The target is a PASTA domain-containing protein from Streptomyces. Its binding site spreads across a face of β-strands, bordered by a short helical turn and several loops, and mixes charged, polar and nonpolar side chains.

Target sequence: MSEKDEPNEPLPVMSEKKSEAWARHFAASMARSARVMVDDSTERPKVQGCTGKNGETAGDGRFSMDYAVRAPLPVADHATAVGRVREALEERGYEITGYQELQGDEPSVILEAVSRKDGFSVAVEGLPSSESLLFSVSTPCLLPPGAKQEKV

The starting design is a three-helix minibinder of 67 residues: MTNEEIFEVAREVAEENREFLEEKGIDPSDMQAELRAAARGFRNSTPGGDPTPEQVREELEKVIAEL

A model of the two together, with the target as the first chain:
Amino acid sequence: MSEKDEPNEPLPVMSEKKSEAWARHFAASMARSARVMVDDSTERPKVQGCTGKNGETAGDGRFSMDYAVRAPLPVADHATAVGRVREALEERGYEITGYQELQGDEPSVILEAVSRKDGFSVAVEGLPSSESLLFSVSTPCLLPPGAKQEKV
Amino acid sequence: MTNEEIFEVAREVAEENREFLEEKGIDPSDMQAELRAAARGFRNSTPGGDPTPEQVREELEKVIAEL
């Protein structure tokens, strides 16, 4: 959806509540693949409005859900755990769009992927200082149920 | 905006706010990861318009301000 040159294509319809539930479920699935326990107190759902090519906003309430949550894990285990998430995502047909091991004063392991079918963008990052993984999920632009999609 | 540009903007914003983050008990290196996640989300919210590094920087500064 986000990569097409036709900005007026129909947006997927999903409520904010359902989008949060989907993102939380997705993050939990990645955490299970990584064999870590999420820390529910760290979850951060965020709804943000979508904008057009030049920053235009539509009056139809379109939005994107950003969801993040952490799970404790010693730094030495970060690469192995992220590798498990990568394998699980690949088995489900996800496209890996980035994998990096950052070096220097802030070493980290970063995995990014996108679901070609659903348009969800996901990532897993190591947080060396807090000895945890950060799981994040971002939805494509969504139209709330009952809204009429405006042209932008 | 490329992943490399996201990494750079997130690093810059975290470093520019190091004292503030440390006062809040937040490690700047961990905050870089949080800022990268926010930047990816912001990029996803701007289909067809692909945000500039300056627009992303403004969004990340708002994230910092809300801490």

Every structure and binding effect described here is computed rather than measured. Each round modifies the working design, meaning the best so far, and is compared with it.

## Round 1: positions 29 and 33

What do Ser29→Ala and Ala33→Arg do in the binder's second helix?

Prediction: The pair is computed to be strongly unfavorable and is dropped. Originally, Ser29 only grazes target Glu106 and Ser129, while Ala33 rests against target Glu125. Arginine could in principle pair with that glutamate, but may be too bulky for the space. The variant yields no reliable bound structure in which to check this.

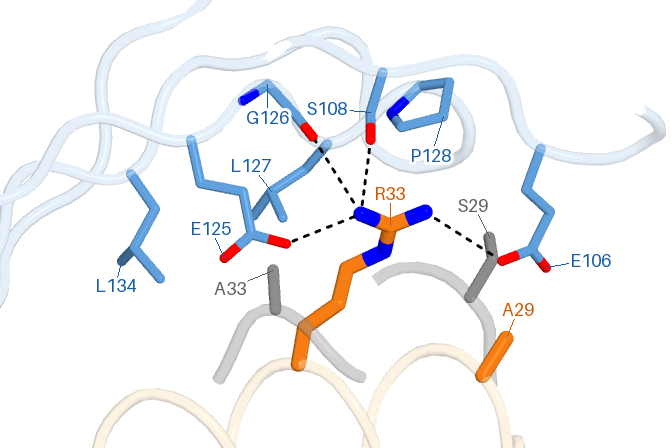
Ser29→Ala and Ala33→Arg, with old side chains in gray, new ones in orange, and target residues including Glu106 and Glu125 in blue. The close-ups each come from a single predicted structure, whose polar contacts are dashed; the text follows the consensus of the predictions, so the two can differ.

## Round 2: positions 30 and 46

How does the binder fare with Asp30→His in helix 2 and Thr46→Asn in the following loop?

Prediction: Predicted affinity is lower, so neither is kept. His30 gives up aspartate's hydrogen bonds to target Ser130, and its backbone bonds to target Arg70. Asn46 gains a hydrogen bond to target Thr51, but binder Ser45 loses its backbone pairing with that residue, and binder Asn44 loses its bond to target Ser138. The gains apparently fail to cover the losses.

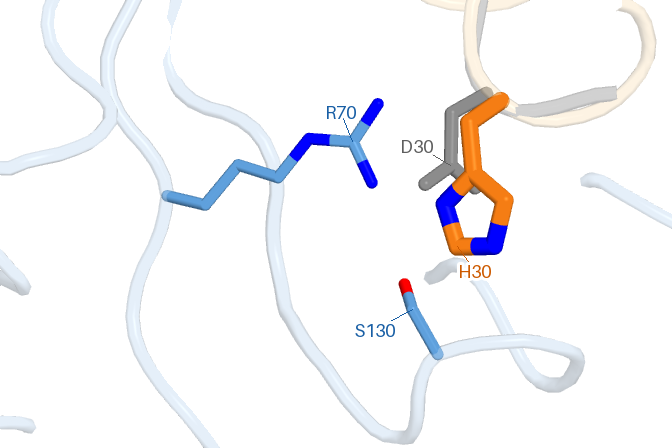
Asp30→His near target Arg70 and Ser130, with the old binder overlaid on the new pose.

## Round 3: positions 30 and 34

What follows from replacing two acids in helix 2, through Asp30→Asn and Glu34→Lys?

Prediction: The variant is far inferior by the score, and the starting design stays. Glu34 forms salt bridges with target Arg44 and Arg70, so lysine would put a positive charge beside two others. Repulsion is plausible, although the variant cannot be placed confidently on the target and Asn30 may also contribute.

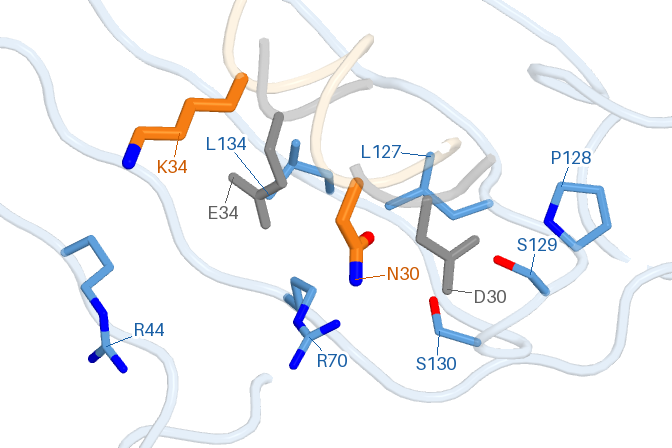
Asp30→Asn and Glu34→Lys beside target Arg44, Arg70 and Ser130.

## Round 4: positions 29 and 41

What is the effect of Ser29→Gln and Gly41→Ala, both in helix 2?

Prediction: They are predicted to stabilize the complex, and both enter the working design. The longer Gln29 reaches the backbone of target Glu106 with a hydrogen bond. Ala41 preserves glycine's backbone bond to target Gln48 and adds packing against target Asp66. Alanine also generally suits helices better than glycine, but either substitution could account for the gain.

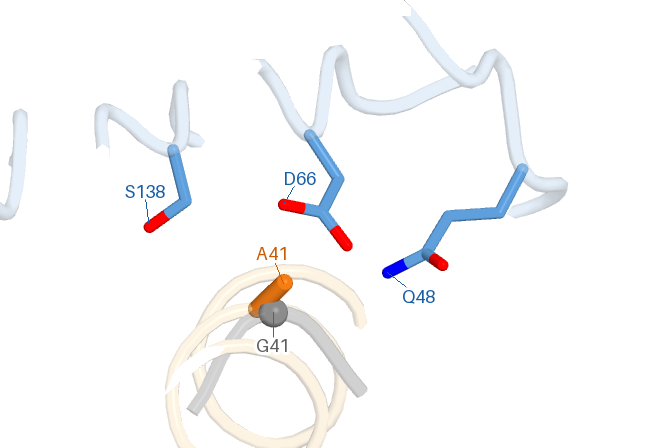
Gly41→Ala with target Gln48, Asp66 and Ser138.

## Round 5: position 47

What happens with Pro47→Tyr, in the binder loop between helices 2 and 3?

Prediction: Predicted affinity is much higher, and Tyr47 is carried forward. Proline touches target Glu6 and Cys141. Tyrosine nestles among target Glu3, Pro7, Cys50, Thr51, Gly52, Arg62 and Val152. It also hydrogen-bonds to the backbone of target Ala58 and pairs its own backbone with target Thr51 and Lys53.

The large ring appears to fill a pocket among the target's loops, and tyrosine offers a hydroxyl and a backbone NH that proline lacks. Nearby, the binder backbone gains bonds to target Lys4, although binder Glu59 loses its salt bridge to target Lys46.

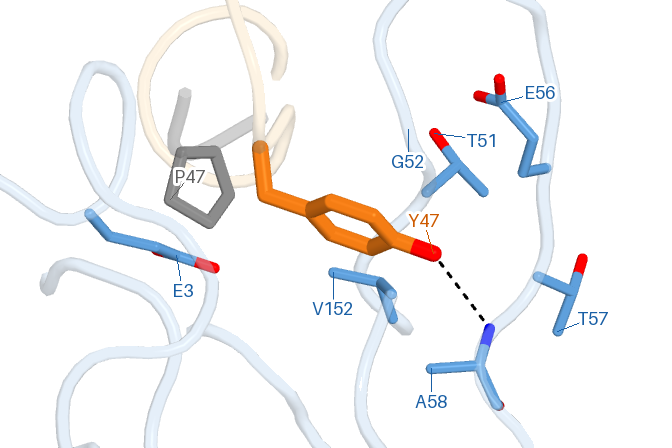
Pro47→Tyr among target Glu3, Thr51, Gly52, Ala58 and Val152.

## Round 6: position 49

What does Gly49→Tyr do in the same loop?

Prediction: It is computed to be roughly neutral and is not adopted. Gly49 bonds through its backbone to target Lys4, whereas tyrosine lies against target Gly52 and Lys53. Binder Tyr47 also loses its backbone pairing with that Lys53, so the new packing may merely offset lost hydrogen bonds.

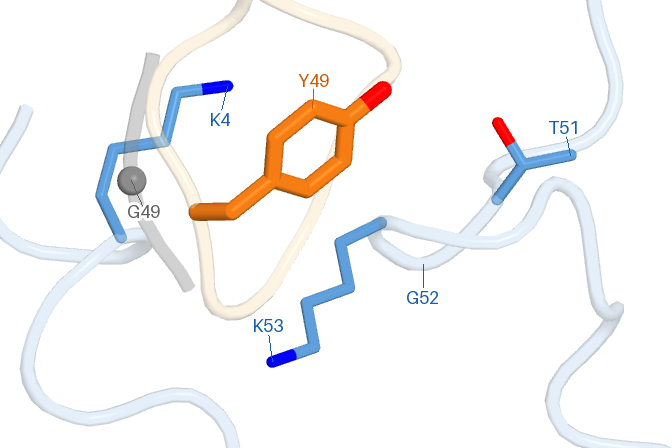
Gly49→Tyr near target Lys4, Gly52 and Lys53.

## Round 7: position 51

How does Pro51→Arg, further along the binder loop, affect the complex?

Prediction: Predicted affinity hardly moves, and proline stays. Where proline only brushes target Lys4, arginine hydrogen-bonds to target Thr51 and the backbone of target Gly52 and Lys53. Meanwhile, binder Arg43, Thr46 and Gly49 lose backbone bonds to target Lys4, suggesting another even trade.

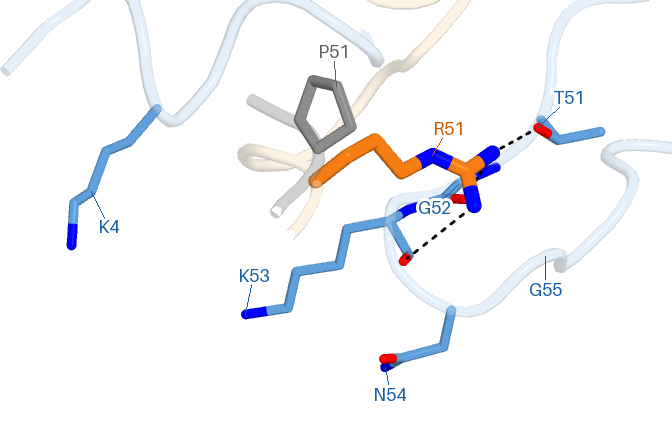
Pro51→Arg with target Lys4, Thr51, Gly52 and Lys53.

## Round 8: positions 40 and 42

What comes of Arg40→Ala and Phe42→Tyr in helix 2?

Prediction: The variant is about level by the score and is set aside. Alanine gives up salt bridges to target Glu112 and Glu125 and a hydrogen bond to target Ser136. Either ring at position 42 scarcely reaches target Gln48. New contacts, including a restored bridge from binder Glu59 to target Lys46, may compensate. Salt bridges can also be worth little overall, because the charges must shed water to pair.

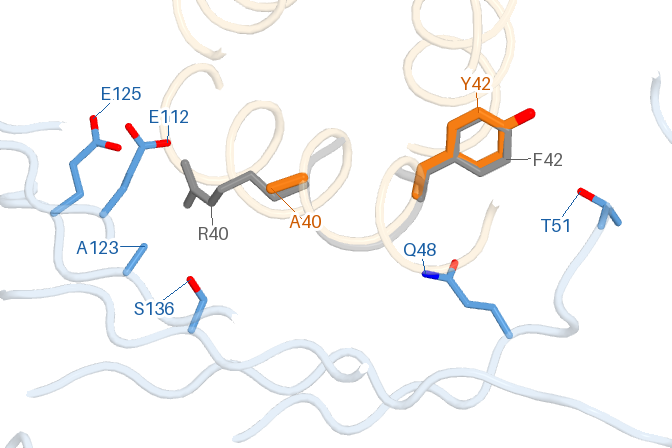
Arg40→Ala and Phe42→Tyr near target Gln48, Glu112, Glu125 and Ser136.

## Round 9: positions 34 and 48

What if Glu34→Ile in helix 2 accompanies Gly48→His in the loop?

Prediction: This is predicted to destabilize the complex, and both are discarded. Isoleucine cannot reproduce glutamate's salt bridges to target Arg44 and Arg70. His48 meets target Val152 but lacks glycine's backbone pairing with target Lys4. Either loss could explain the decline.

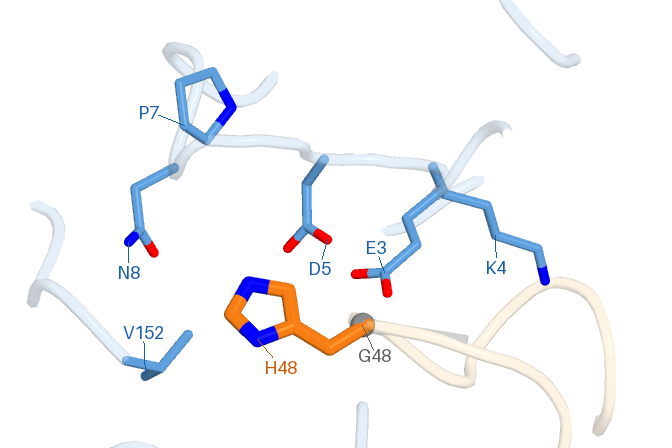
Gly48→His beside target Glu3, Lys4 and Val152.

## Round 10: positions 7 and 48

How do Phe7→Val in helix 1 and Gly48→Arg in the loop perform?

Prediction: Predicted affinity is much lower, leaving the working design unchanged. Phe7 lies against target Gln100, Leu102 and Ile110, a largely nonpolar patch that valine seems too short to reach. Arg48, like histidine, loses the backbone pairing with target Lys4. The loop may need glycine's flexibility here, though neither replacement is tested alone.

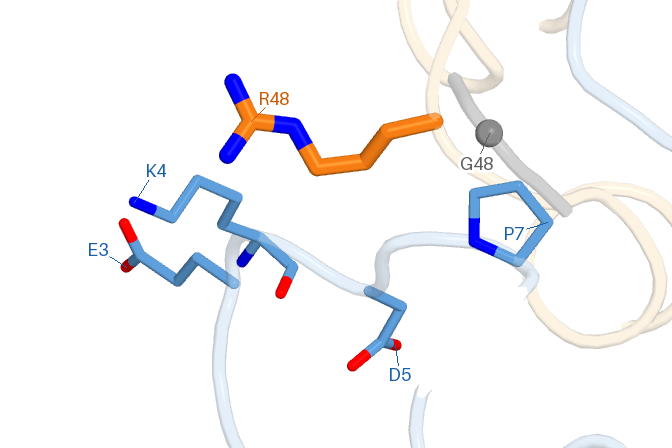
Gly48→Arg beside target Glu3, Lys4, Asp5 and Pro7.

## Round 11: positions 36 and 38

What results from Arg36→Gln and Ala38→Gly in helix 2?

Prediction: The computed effect is negligible, and neither is retained. Glutamine replaces the salt bridge to target Glu125 with a hydrogen bond, which may be an adequate substitute. Position 38 makes only glancing contact with target Asp66, with or without its methyl group.

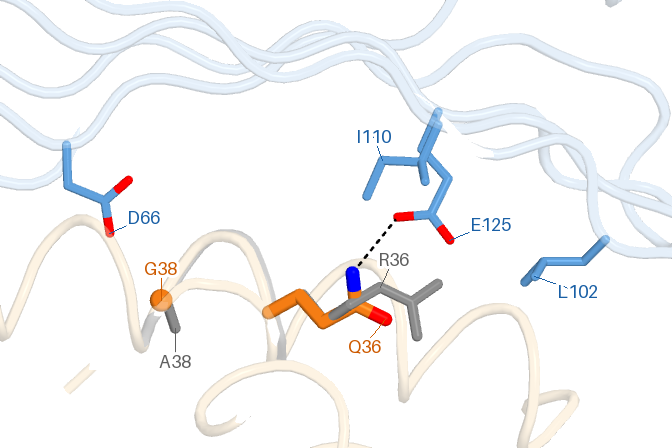
Arg36→Gln and Ala38→Gly with target Asp66 and Glu125.

## Round 12: positions 47 and 49

Where do the loop substitutions Tyr47→Pro and Gly49→Glu lead?

Prediction: They are predicted to destabilize the complex greatly and are rejected. Proline touches target Cys141 in place of tyrosine's extensive network. Glu49 loses glycine's backbone bonds to target Lys4 and hardly engages target Lys53, despite the opposite charge. Given round 5, removing tyrosine is probably the main cost.

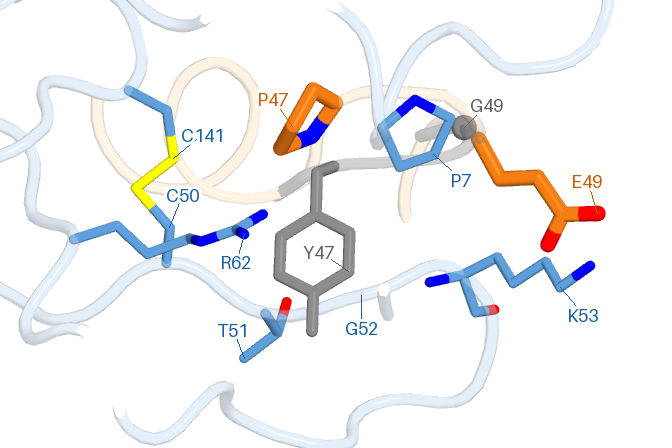
Tyr47→Pro and Gly49→Glu among target Thr51, Lys53, Arg62 and Cys141.

## Round 13: positions 47 and 55

What about Tyr47→Ile in the loop, with Gln55→Glu in helix 3?

Prediction: The pair is inferior by the score and is not kept. Isoleucine preserves the backbone pairing with target Thr51 and Lys53 and contacts target Arg62 and Cys141. However, it lacks much of tyrosine's packing and the bond to target Ala58, suggesting that backbone pairing supplies only part of the benefit. Glu55 also loses glutamine's bond to the backbone of target Lys53, so the cost may be shared.

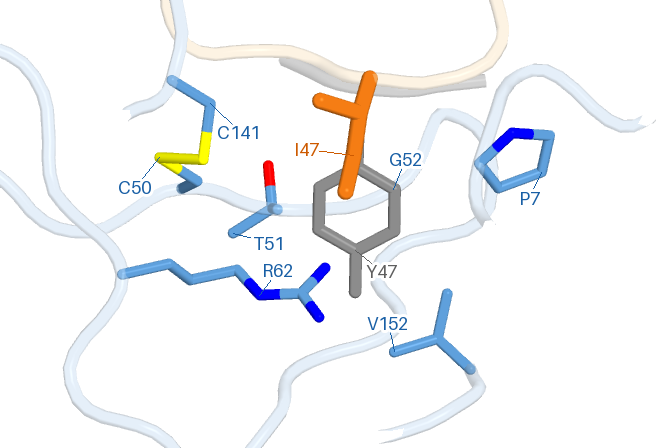
Tyr47→Ile among target Pro7, Thr51, Arg62 and Cys141.

## Round 14: positions 14 and 30

How does the design respond to Ala14→Leu in helix 1 and Asp30→Val in helix 2?

Prediction: The combination is computed to be favorable and joins the working design. Asp30 touches target Leu127 and hydrogen-bonds to target Ser130, whereas valine leans on target Arg70. Binder Gln29 shifts its hydrogen bond from the backbone of target Glu106 to that of target Ser129. Neither residue at position 14 contacts the target consistently, so any benefit from leucine is presumably indirect, perhaps through the binder's fold. The two contributions cannot be separated.

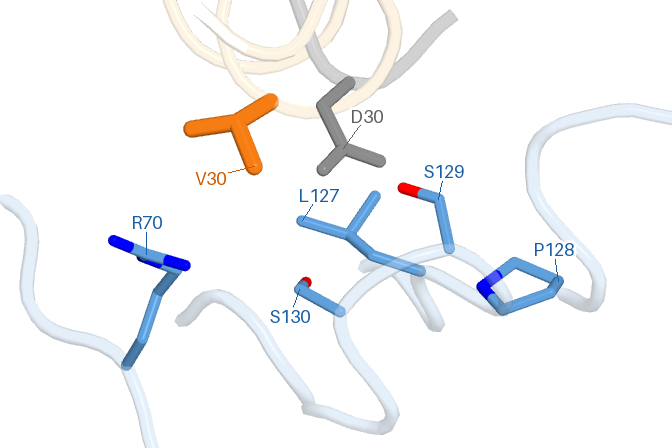
Asp30→Val near target Arg70, Leu127 and Ser130.

## Round 15: positions 29 and 44

What do two new charges in helix 2, Gln29→Lys and Asn44→Asp, bring?

Prediction: Predicted affinity is far lower, so both are dropped. Lys29 still touches target Ser129 but loses glutamine's hydrogen bonds to it. Asp44 bonds to target Ser121 and Ser138, yet lacks asparagine's bonds to the backbone of target Gly119, Ser138 and Thr139. An amide can donate hydrogen bonds to backbone carbonyls while a carboxylate cannot, which may explain part of the loss.

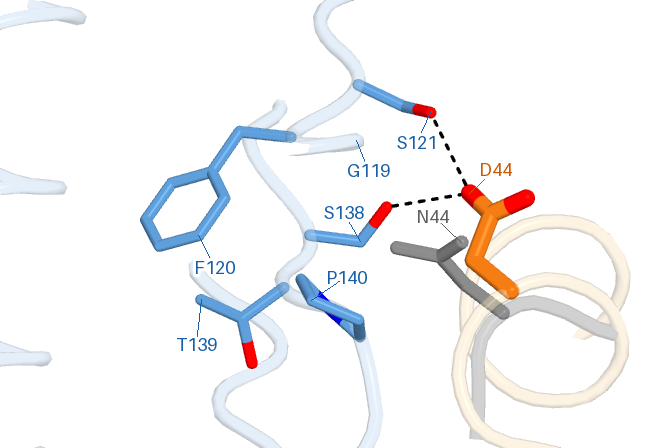
Asn44→Asp with target Gly119, Ser121, Ser138 and Thr139.

## Round 16: position 37

What does Ala37→Leu do in the middle of helix 2?

Prediction: It is computed to be unfavorable, and alanine stays. Ala37 sits lightly against target Arg44, Asp66 and Ser136. Leucine packs against that serine, but binder Arg40 loses its bond to it, and binder Val30 and Glu34 lose their packing with target Arg70 and Leu134, respectively. The extra bulk probably nudges the helix out of place.

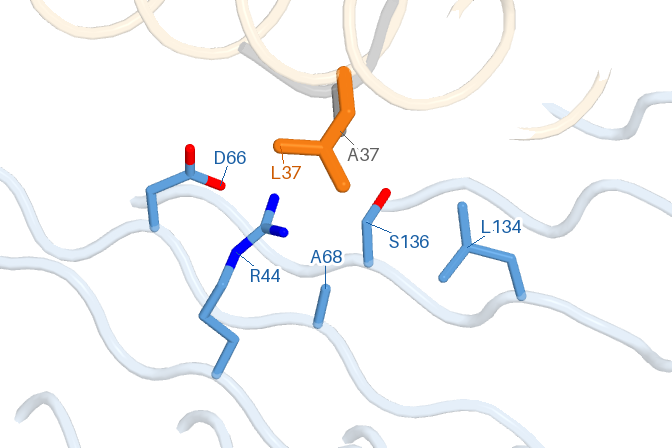
Ala37→Leu facing target Arg44, Asp66, Leu134 and Ser136.

## The resulting design

The best design is the one from round 14, carrying Ala14→Leu, Ser29→Gln, Asp30→Val, Gly41→Ala and Pro47→Tyr. It is far superior to the start by the score, and its interface is modelled with confidence.

Final sequence: MTNEEIFEVAREVLEENREFLEEKGIDPQVMQAELRAAARAFRNSTYGGDPTPEQVREELEKVIAEL

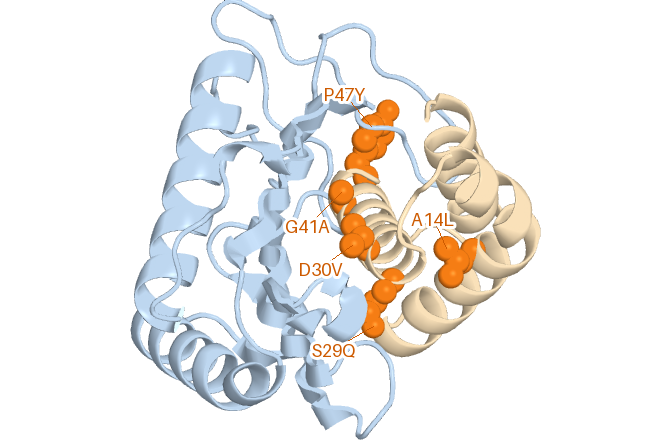
The whole final complex, with the target in pale blue, the binder in pale orange, and side chains that differ from the start as orange spheres.

## What this target wants

The predictions most clearly favor tyrosine at binder position 47, where it combines broad packing with hydrogen bonds to the target's loops. They also favor small alanine over leucine at 37.

Evidence from paired substitutions is less certain. It points to an aromatic ring at binder position 7, an acid at 34 facing the target's arginines, neutral amides at 29 and 44, alanine at 41, glycine at 48, and valine at 30 together with leucine at 14. The binder's arginines at 36 and 40 appear replaceable, and larger side chains at 49 and 51 bring no predicted gain.

The predictions argue against bulk at binder positions 33 and 37, positive charge at 34, negative charge at 44, and giving up Tyr47.